# A nanobody against late endosomal/lysosomal adaptor and MAPK and MTOR activator 5

Target, from Entelegynae spiders (possibly a single domain): MEKNLHKVLDDVMSKPNVTGVLCADENGLCLASKGSADSSTSGSLVNLMQYAMKIEPSNVPVVRLESESKDILLRSDGGFTLAIIRNNKK

Starting nanobody: QVQLVESGGGSVQAGGSLRLSCAASGVTFSIDTLGWFRQAPGKQREFVAAIRYYTGDTYYADSVKGRFTITRDNAKNTMYLQMDSLKPEDTAVYYCNAEIVTPSGIKIHYWGQGTQVTVSS

This is the structural model for those sequences.
């Protein structure tokens, strides 16, 4: 795990249309969050990512949950799950 | 590098009491909240109790209110959970949690490794 997790999350929050960010460990525990991210969902997000990895065992997938007003991008890095919440512009 | 170490878990018969301790070390940011969560096998981790570091305000899950008491000793960076009138439903691994807020507003959670509490009938 990188020494300065909060700096990584601050960098992500600086990207266009990003309204929230969350990082969880492999057990589903929220390690850090900011903005519109709901830390109580970290277990569900990690479970979803784990099922996605069972579907794509040879590659680490990226999962995107889209809704009318926002999307959630899930990615895995070194056993951690990063969730990025963005506004969907129309 | 905040570290949280739980102690005080064990086995007890229903109606008994246990006292959990959580010692925090290596704090580099302001602690906002200290708390306890628990997880029974096959269930999601659930909130048990929390205490605001500076104000001492306490918060409890409905399932433990009136039976559990959270306290803190800020001089030792330690919090305690007094668990009275224990029920078999309280059987779980209990996790200490510290929420620290960075100057930029990132909420960082530190978790202990857990301590087992077993309540037998």
């Amino acid at each position: 795990m990188e020494k300065n997790l909060h700096k990584v999350l601050d960098d992500v929050m600086s990207k266009p249309n990003v309204t929230g960010v969350l990082c969880a460990d492999e057990n589903g525990l929220c390690l850090a969050s900011k903005g519109s991210a709901d830390s109580s969902t970290s277990g569900s997000l990690v479970n979803l990512m784990q099922y996605a990895m069972k579907i794509e065992p040879s590659n680490v997938p990226v999962v995107r949950l889209e809704s009318e007003s926002k999307d959630i991008l899930l990615r895995s890095d070194g056993g951690f799950t990063l969730a990025i919440i963005r506004n969907n512009k129309k | 590098q905040v570290q949280l170490v739980e102690s005080g878990g064990g086995s007890v018969q229903a109606g008994g009491s246990l006292r959990l301790s959580c010692a925090a070390s290596g704090v580099t940011f302001s602690i906002d909240t200290l708390g306890w969560f628990r997880q029974a096998p096959g269930k999601q981790r659930e909130f048990v109790a929390a205490i605001r570091y500076y104000t001492g305000d306490t918060y409890y899950a409905d399932s433990v209110k009136g039976r559990f008491t959270i306290t803190r000793d800020n001089a030792k960076n330690t919090m305690y959970l007094q668990m009275d009138s224990l029920k078999p439903e309280d059987t779980a691994v209990y996790y200490c949690n510290a929420e620290i807020v960075t100057p930029s507003g990132i909420k960082i959670h530190y978790w202990g490794q857990g301590t087992q509490v077993t309540v037998s009938s």

The site comprised the target's helical residues H6, L9, D10 and S39, the loop residues L29 and C30, and a strand from L31 to K34. The binder's CDR3 paired with that strand, its CDR1 reached target H6, and its framework residues R45 and W111 met target L29. Numbering is sequential along each chain, without an antibody scheme.

All structures and binding effects described here were computed, not measured. Each mutant was compared with its parent, the best design up to that point.

## I106N and H109W

Binder I106 had rested against target H6, L9, D10 and K34, while binder H109 touched C30 and L31. The mutant's affinity was estimated to be lower than the parent's. Its placement was uncertain, but a polar amide beside target L9 or an oversized ring at 109 could have been responsible.

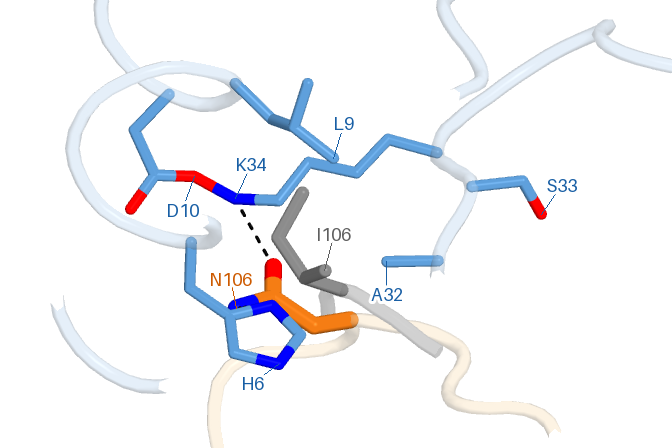
I106N near target H6, L9, D10 and K34, with the old side chain gray, the new one orange and target residues blue. The close-ups each come from a single predicted structure, whose polar contacts are dashed; a bond that most other predictions lack is treated as absent in the text.

## G105W and I106S

Binder G105 had only grazed target S33 and K34, next to the more extensive contacts of I106. Predicted binding moved downward. No reliable complex emerged. Serine offers little nonpolar surface, and tryptophan may have restricted a loop that needed glycine's flexibility.

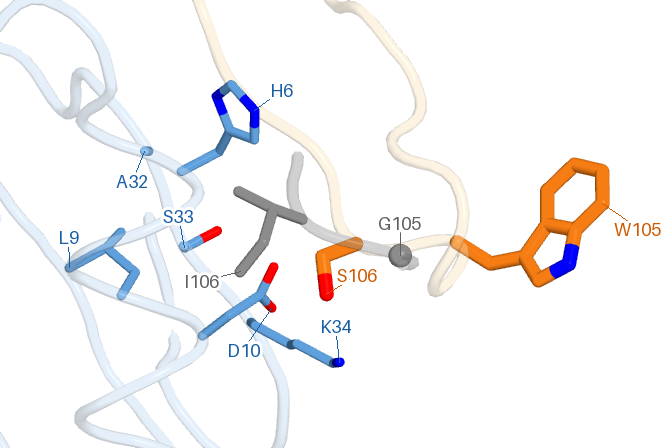
I106S and G105W overlaid on the parent's pose, near target H6, L9, S33 and K34.

## I106V and H109F

Valine shortened the binder side chain beside target H6 and L9, and phenylalanine replaced the histidine against C30 and L31. The binder's modelled hold was stronger, and this mutant became the parent.

V106 lost contact with target D10 but retained H6, L9 and K34. F109 preserved the backbone hydrogen bond to L31 and additionally reached A32 and S39. A larger, nonpolar ring plausibly suited this largely hydrophobic patch, although neither mutation was tested alone.

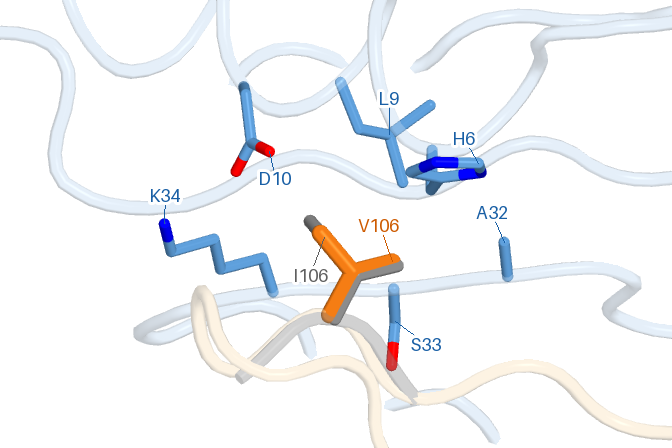
I106V beside target H6, L9, D10 and K34.

## F29S, V106I, K107R and F109H

This mutant restored the starting residues at 106 and 109. It also replaced binder F29, which touched target H6, and K107, whose backbone bonded to S33. Its affinity was estimated to fall below the parent's.

R107 kept the backbone bond and I106 regained target D10, but binder S29 made no lasting contact and H109 missed A32 and S39. Losing both phenylalanines probably cost useful packing.

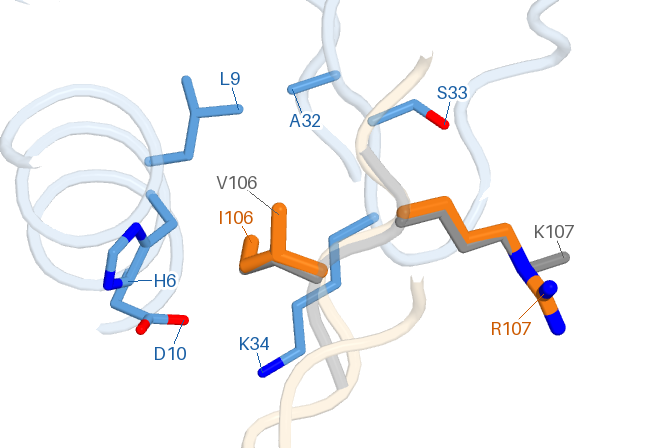
V106I and K107R near target H6, L9, D10 and S33.

## G105F and F109Q

Binder G105 had skirted the target strand, and F109 had covered C30, L31, A32 and S39. The predicted effect on binding was a steep decline. The binding geometry was unresolved; a polar substitute for the ring and added bulk in the loop were both possible causes.

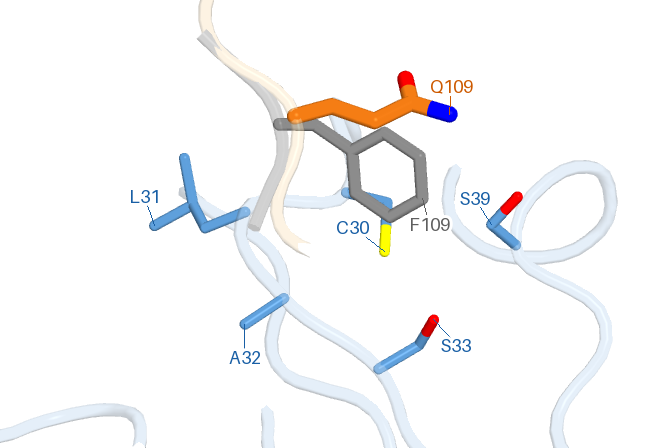
F109Q overlaid on the parent's pose, near target C30, L31, A32 and S39.

## S104N and K107I

Binder S104 had hydrogen-bonded to target D10 and made a backbone hydrogen bond to K34, while K107 paired with S33. The modelled hold was much weaker, with no dependable docking arrangement. Isoleucine generally suits strands, so suspicion fell somewhat more on asparagine, which may have misplaced the hydrogen-bond donor facing D10.

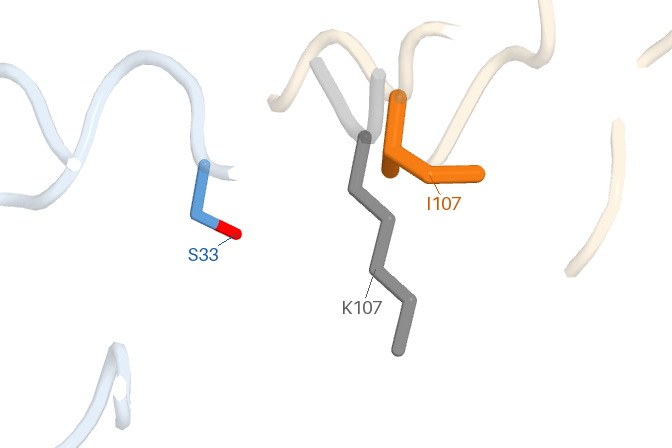
K107I overlaid on the parent's pose, beside target S33.

## T102S and F109L

Binder T102 had leaned on target H6, and F109 had spanned C30 to A32 along with S39. Estimated affinity was lower than the parent's.

S102 still touched H6. L109 kept C30, L31 and the backbone bond but, like histidine, missed A32 and S39. This suggested that reach mattered as well as hydrophobicity, though the methyl lost at 102 may have contributed.

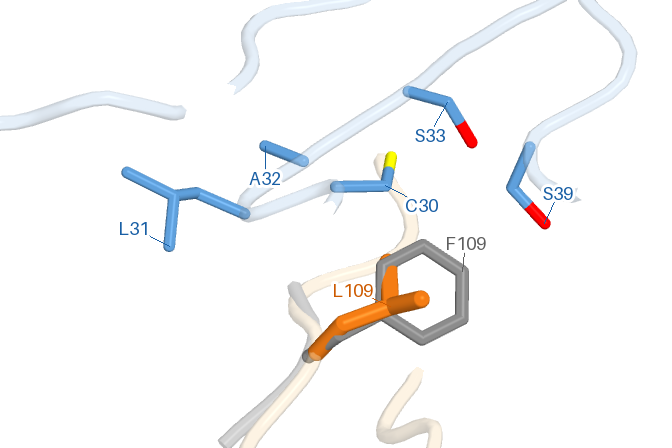
F109L near target C30, L31, A32 and S39.

## F29S, T102Q, S104Y and K107S

Binder F29 and T102 had both met target H6, S104 had bonded to D10 and K34, and K107 to S33. Predicted binding dropped sharply. The complex could not be modelled with confidence, and too many contacts were altered to single out a cause.

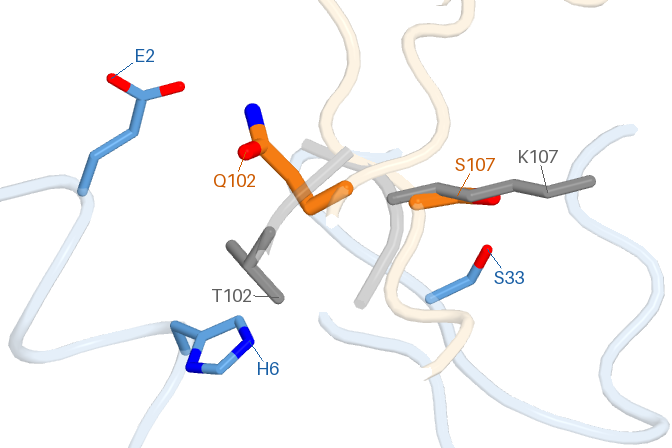
K107S and T102Q near target E2, H6 and S33.

## G105P and V106A

These mutations replaced the binder glycine near target S33 and the valine against H6, L9 and K34. The binder's hold was predicted to be far weaker, and its position was poorly defined. Proline may have distorted the loop, while alanine offered little to cover target L9.

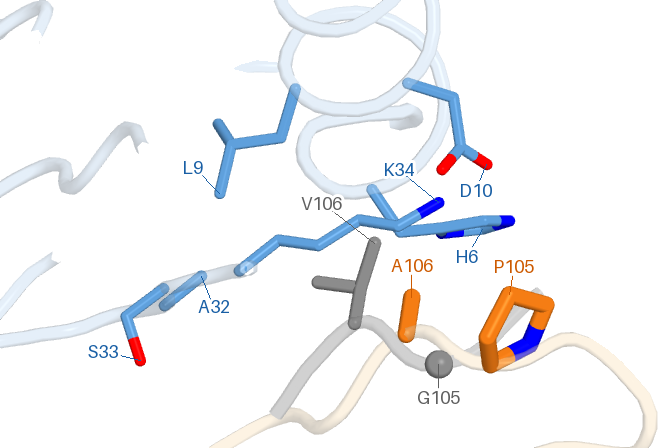
V106A and G105P overlaid on the parent's pose, near target H6, L9, S33 and K34.

## S104T, G105Y, K107E and I108L

In the parent, binder S104 had engaged target D10, G105 and K107 had adjoined the strand, and I108 had touched H6. Affinity was estimated to be far lower. No trustworthy structure resulted, but tyrosine in place of glycine and the charge reversal at 107 were the most drastic chemical changes.

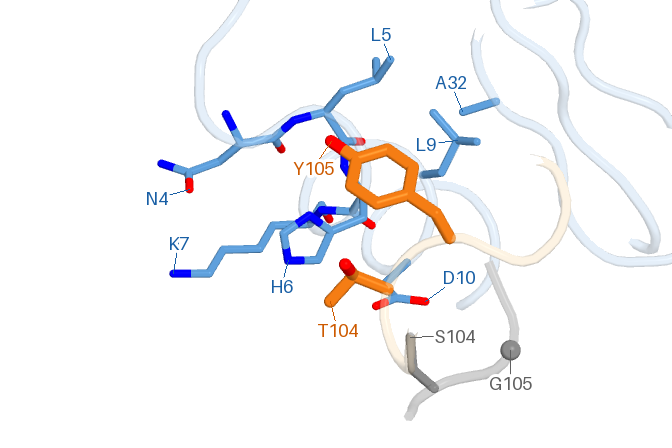
S104T and G105Y overlaid on the parent's pose, near target H6, K7, L9 and D10.

## S104D and K107Y

Binder S104 had supplied the hydrogen bond to target D10, and K107 the backbone pairing with S33. Computed binding declined steeply, leaving the interface uncertain. Aspartate would be expected to repel D10, although a penalty from tyrosine could not be excluded.

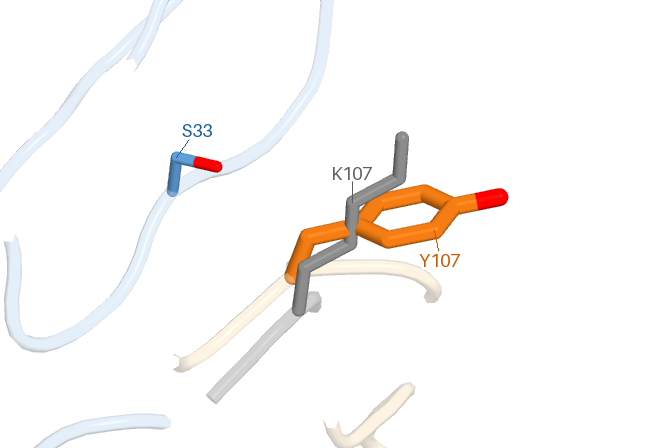
K107Y overlaid on the parent's pose, beside target S33.

## S104D, G105N, K107R and F109A

All the replaced binder residues had bordered the target strand, with S104 also bonding to D10 and F109 reaching S39. The modelled hold was much weaker, and no credible binding mode appeared. Charge repulsion at 104 and loss of the ring at 109 were likely liabilities, whereas R107 had previously preserved strand pairing.

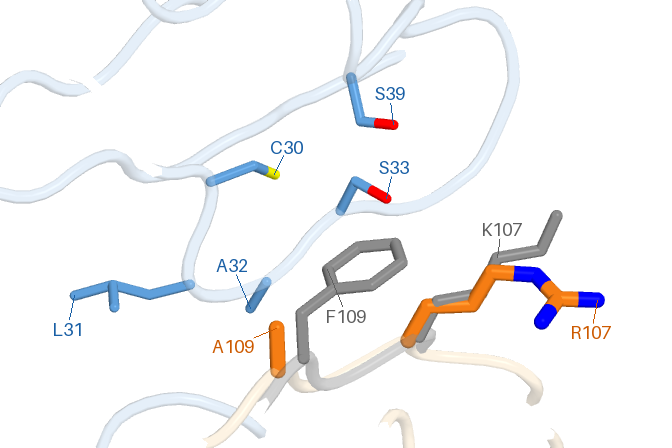
F109A and K107R near target C30, L31, A32, S33 and S39.

## D32N and I108L

Binder D32, in CDR1, had made no persistent target contact, while I108 lay against target H6. The mutant's affinity was estimated to be higher, and it became the parent.

Binder N32 remained out of contact, and L108 only brushed target H6, L31 and A32. These contacts did not explain the gain. Removing a negative charge or changing the branching at 108 may have helped indirectly.

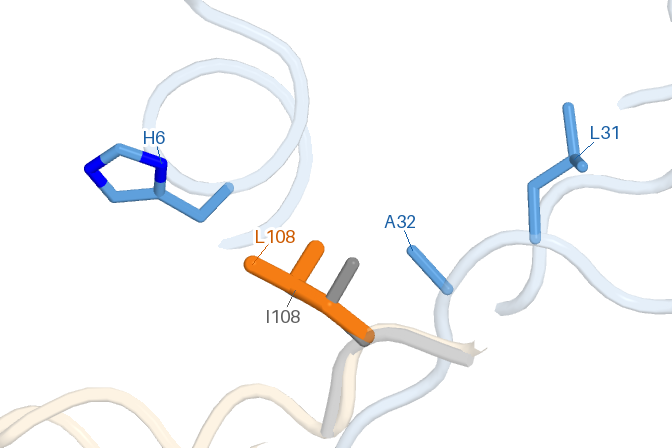
I108L near target H6, L31 and A32.

## V101L and S104T

Binder V101 had no stable contact with the target, whereas S104 bonded to D10 and K34. Predicted binding was essentially unchanged, so the parent was retained.

T104 kept both hydrogen bonds and also nestled against D10, presumably because threonine preserves serine's short reach to a hydroxyl. L101 made no lasting contact, while L108 settled against target H6.

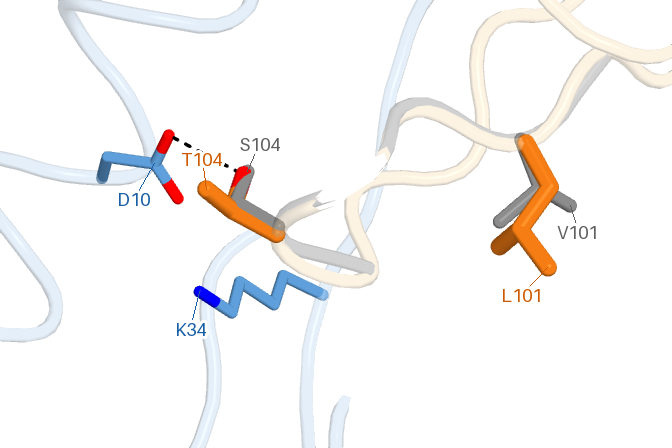
S104T and V101L, with target D10 and K34.

## F29L and F109G

The binder's phenylalanines had covered target H6 and the patch around L31, respectively. The hold was predicted to be far weaker without them. The pose was unreliable, but glycine would have left that patch uncovered and could have loosened the paired backbone. The effect of leucine could not be separated.

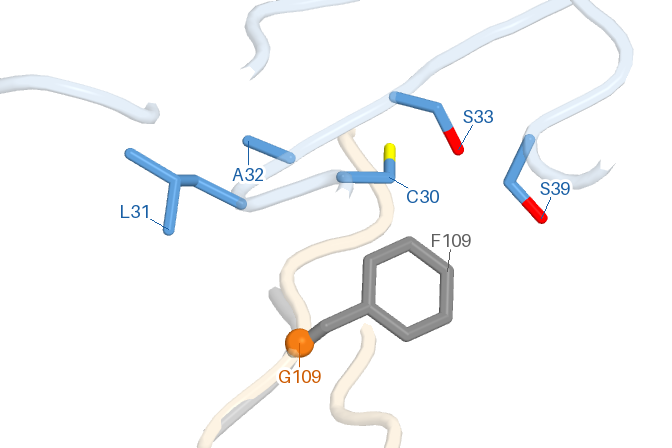
F109G overlaid on the parent's pose, near target C30, L31, A32 and S39.

## T33I, Y54K, I100L and V101L

None of these binder residues, in CDR1 (T33), CDR2 (Y54) and CDR3 (I100 and V101), had consistently touched the target. Estimated affinity rose above the parent's, and all four mutations were carried forward.

The new side chains also lacked steady contacts. Binder L108 settled against target H6, but it had done so in the V101L/S104T mutant without a net benefit. Better support of the loops was a possible explanation that the contacts could not establish.

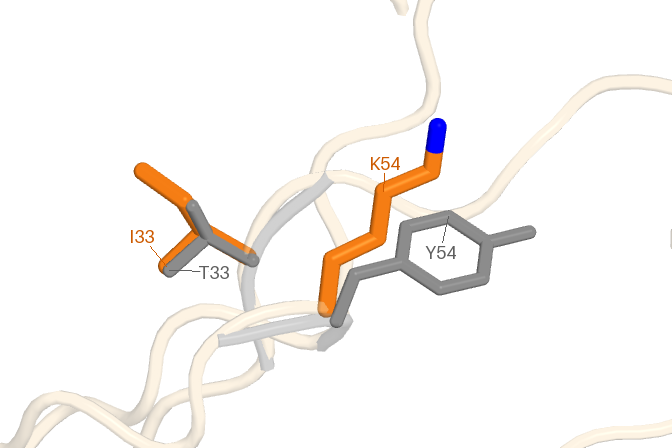
T33I and Y54K, with no target residue close enough to be drawn.

## F29N and V106Q

Binder F29 and V106 had both contacted target H6, with V106 also meeting L9 and K34. Predicted binding fell sharply, and the binder could not be placed reliably. Polar amides probably made poor substitutes for the nonpolar surfaces against this helix.

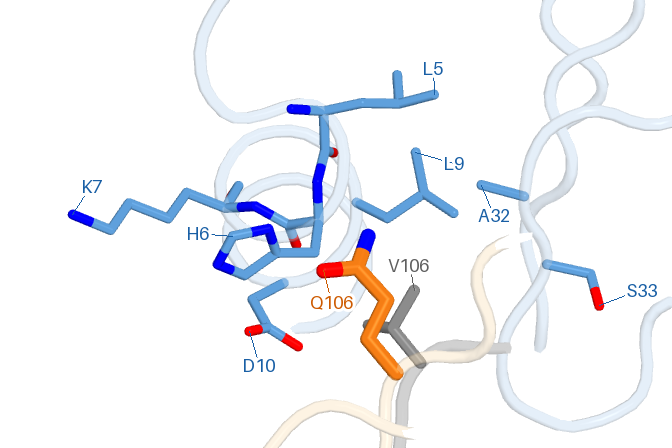
V106Q overlaid on the parent's pose, near target H6, L9, D10 and S33.

## F29V and S104Q

Binder F29 had rested on target H6, and S104 had bonded to D10 and K34. The modelled hold was much weaker.

Binder V29 lost H6, while Q104 kept the backbone bond to K34 but lost D10. Valine was apparently too short and glutamine too long, though their separate costs remained unknown.

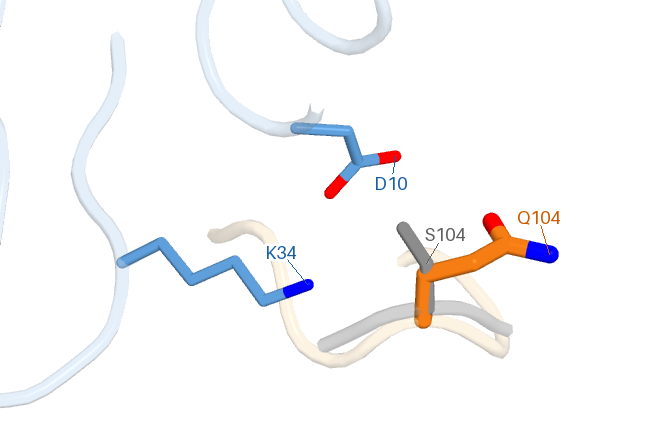
S104Q near target D10 and K34.

## The resulting design

The best design carried D32N, T33I, Y54K, I100L, V101L, I106V, I108L and H109F. Its predicted binding was far stronger than that of the starting nanobody, with moderate confidence in the interface.

Final sequence: QVQLVESGGGSVQAGGSLRLSCAASGVTFSINILGWFRQAPGKQREFVAAIRYKTGDTYYADSVKGRFTITRDNAKNTMYLQMDSLKPEDTAVYYCNAELLTPSGVKLFYWGQGTQVTVSS

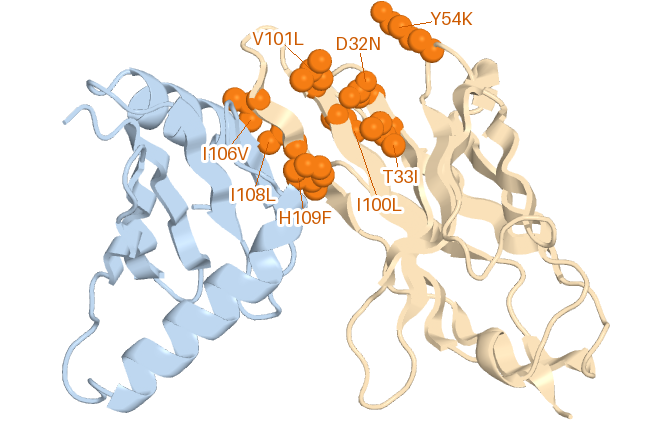
The final complex, with the target pale blue, the binder pale orange and side chains that differ from the start shown as orange spheres.

## What the target wanted

The predictions favored a CDR3 paired through binder positions 107 and 109 with the backbone of target S33 and L31. Phenylalanine was preferred at 109, where it also reached target A32 and S39. Against the target helix, they favored a branched, nonpolar residue at 106, best represented by valine, and a short hydroxyl side chain at 104, either serine or threonine, facing D10. Binder F29, T102 and L108 gathered around target H6, while R45 and W111 covered target L29.

Changes to avoid included acidic or longer residues at 104, polar or tiny residues at 106, and replacement of binder F29, G105, K107 or F109. Every mutant combined mutations, so these preferences were inferences, especially at 105 and 107, whose replacements always accompanied other plausible liabilities.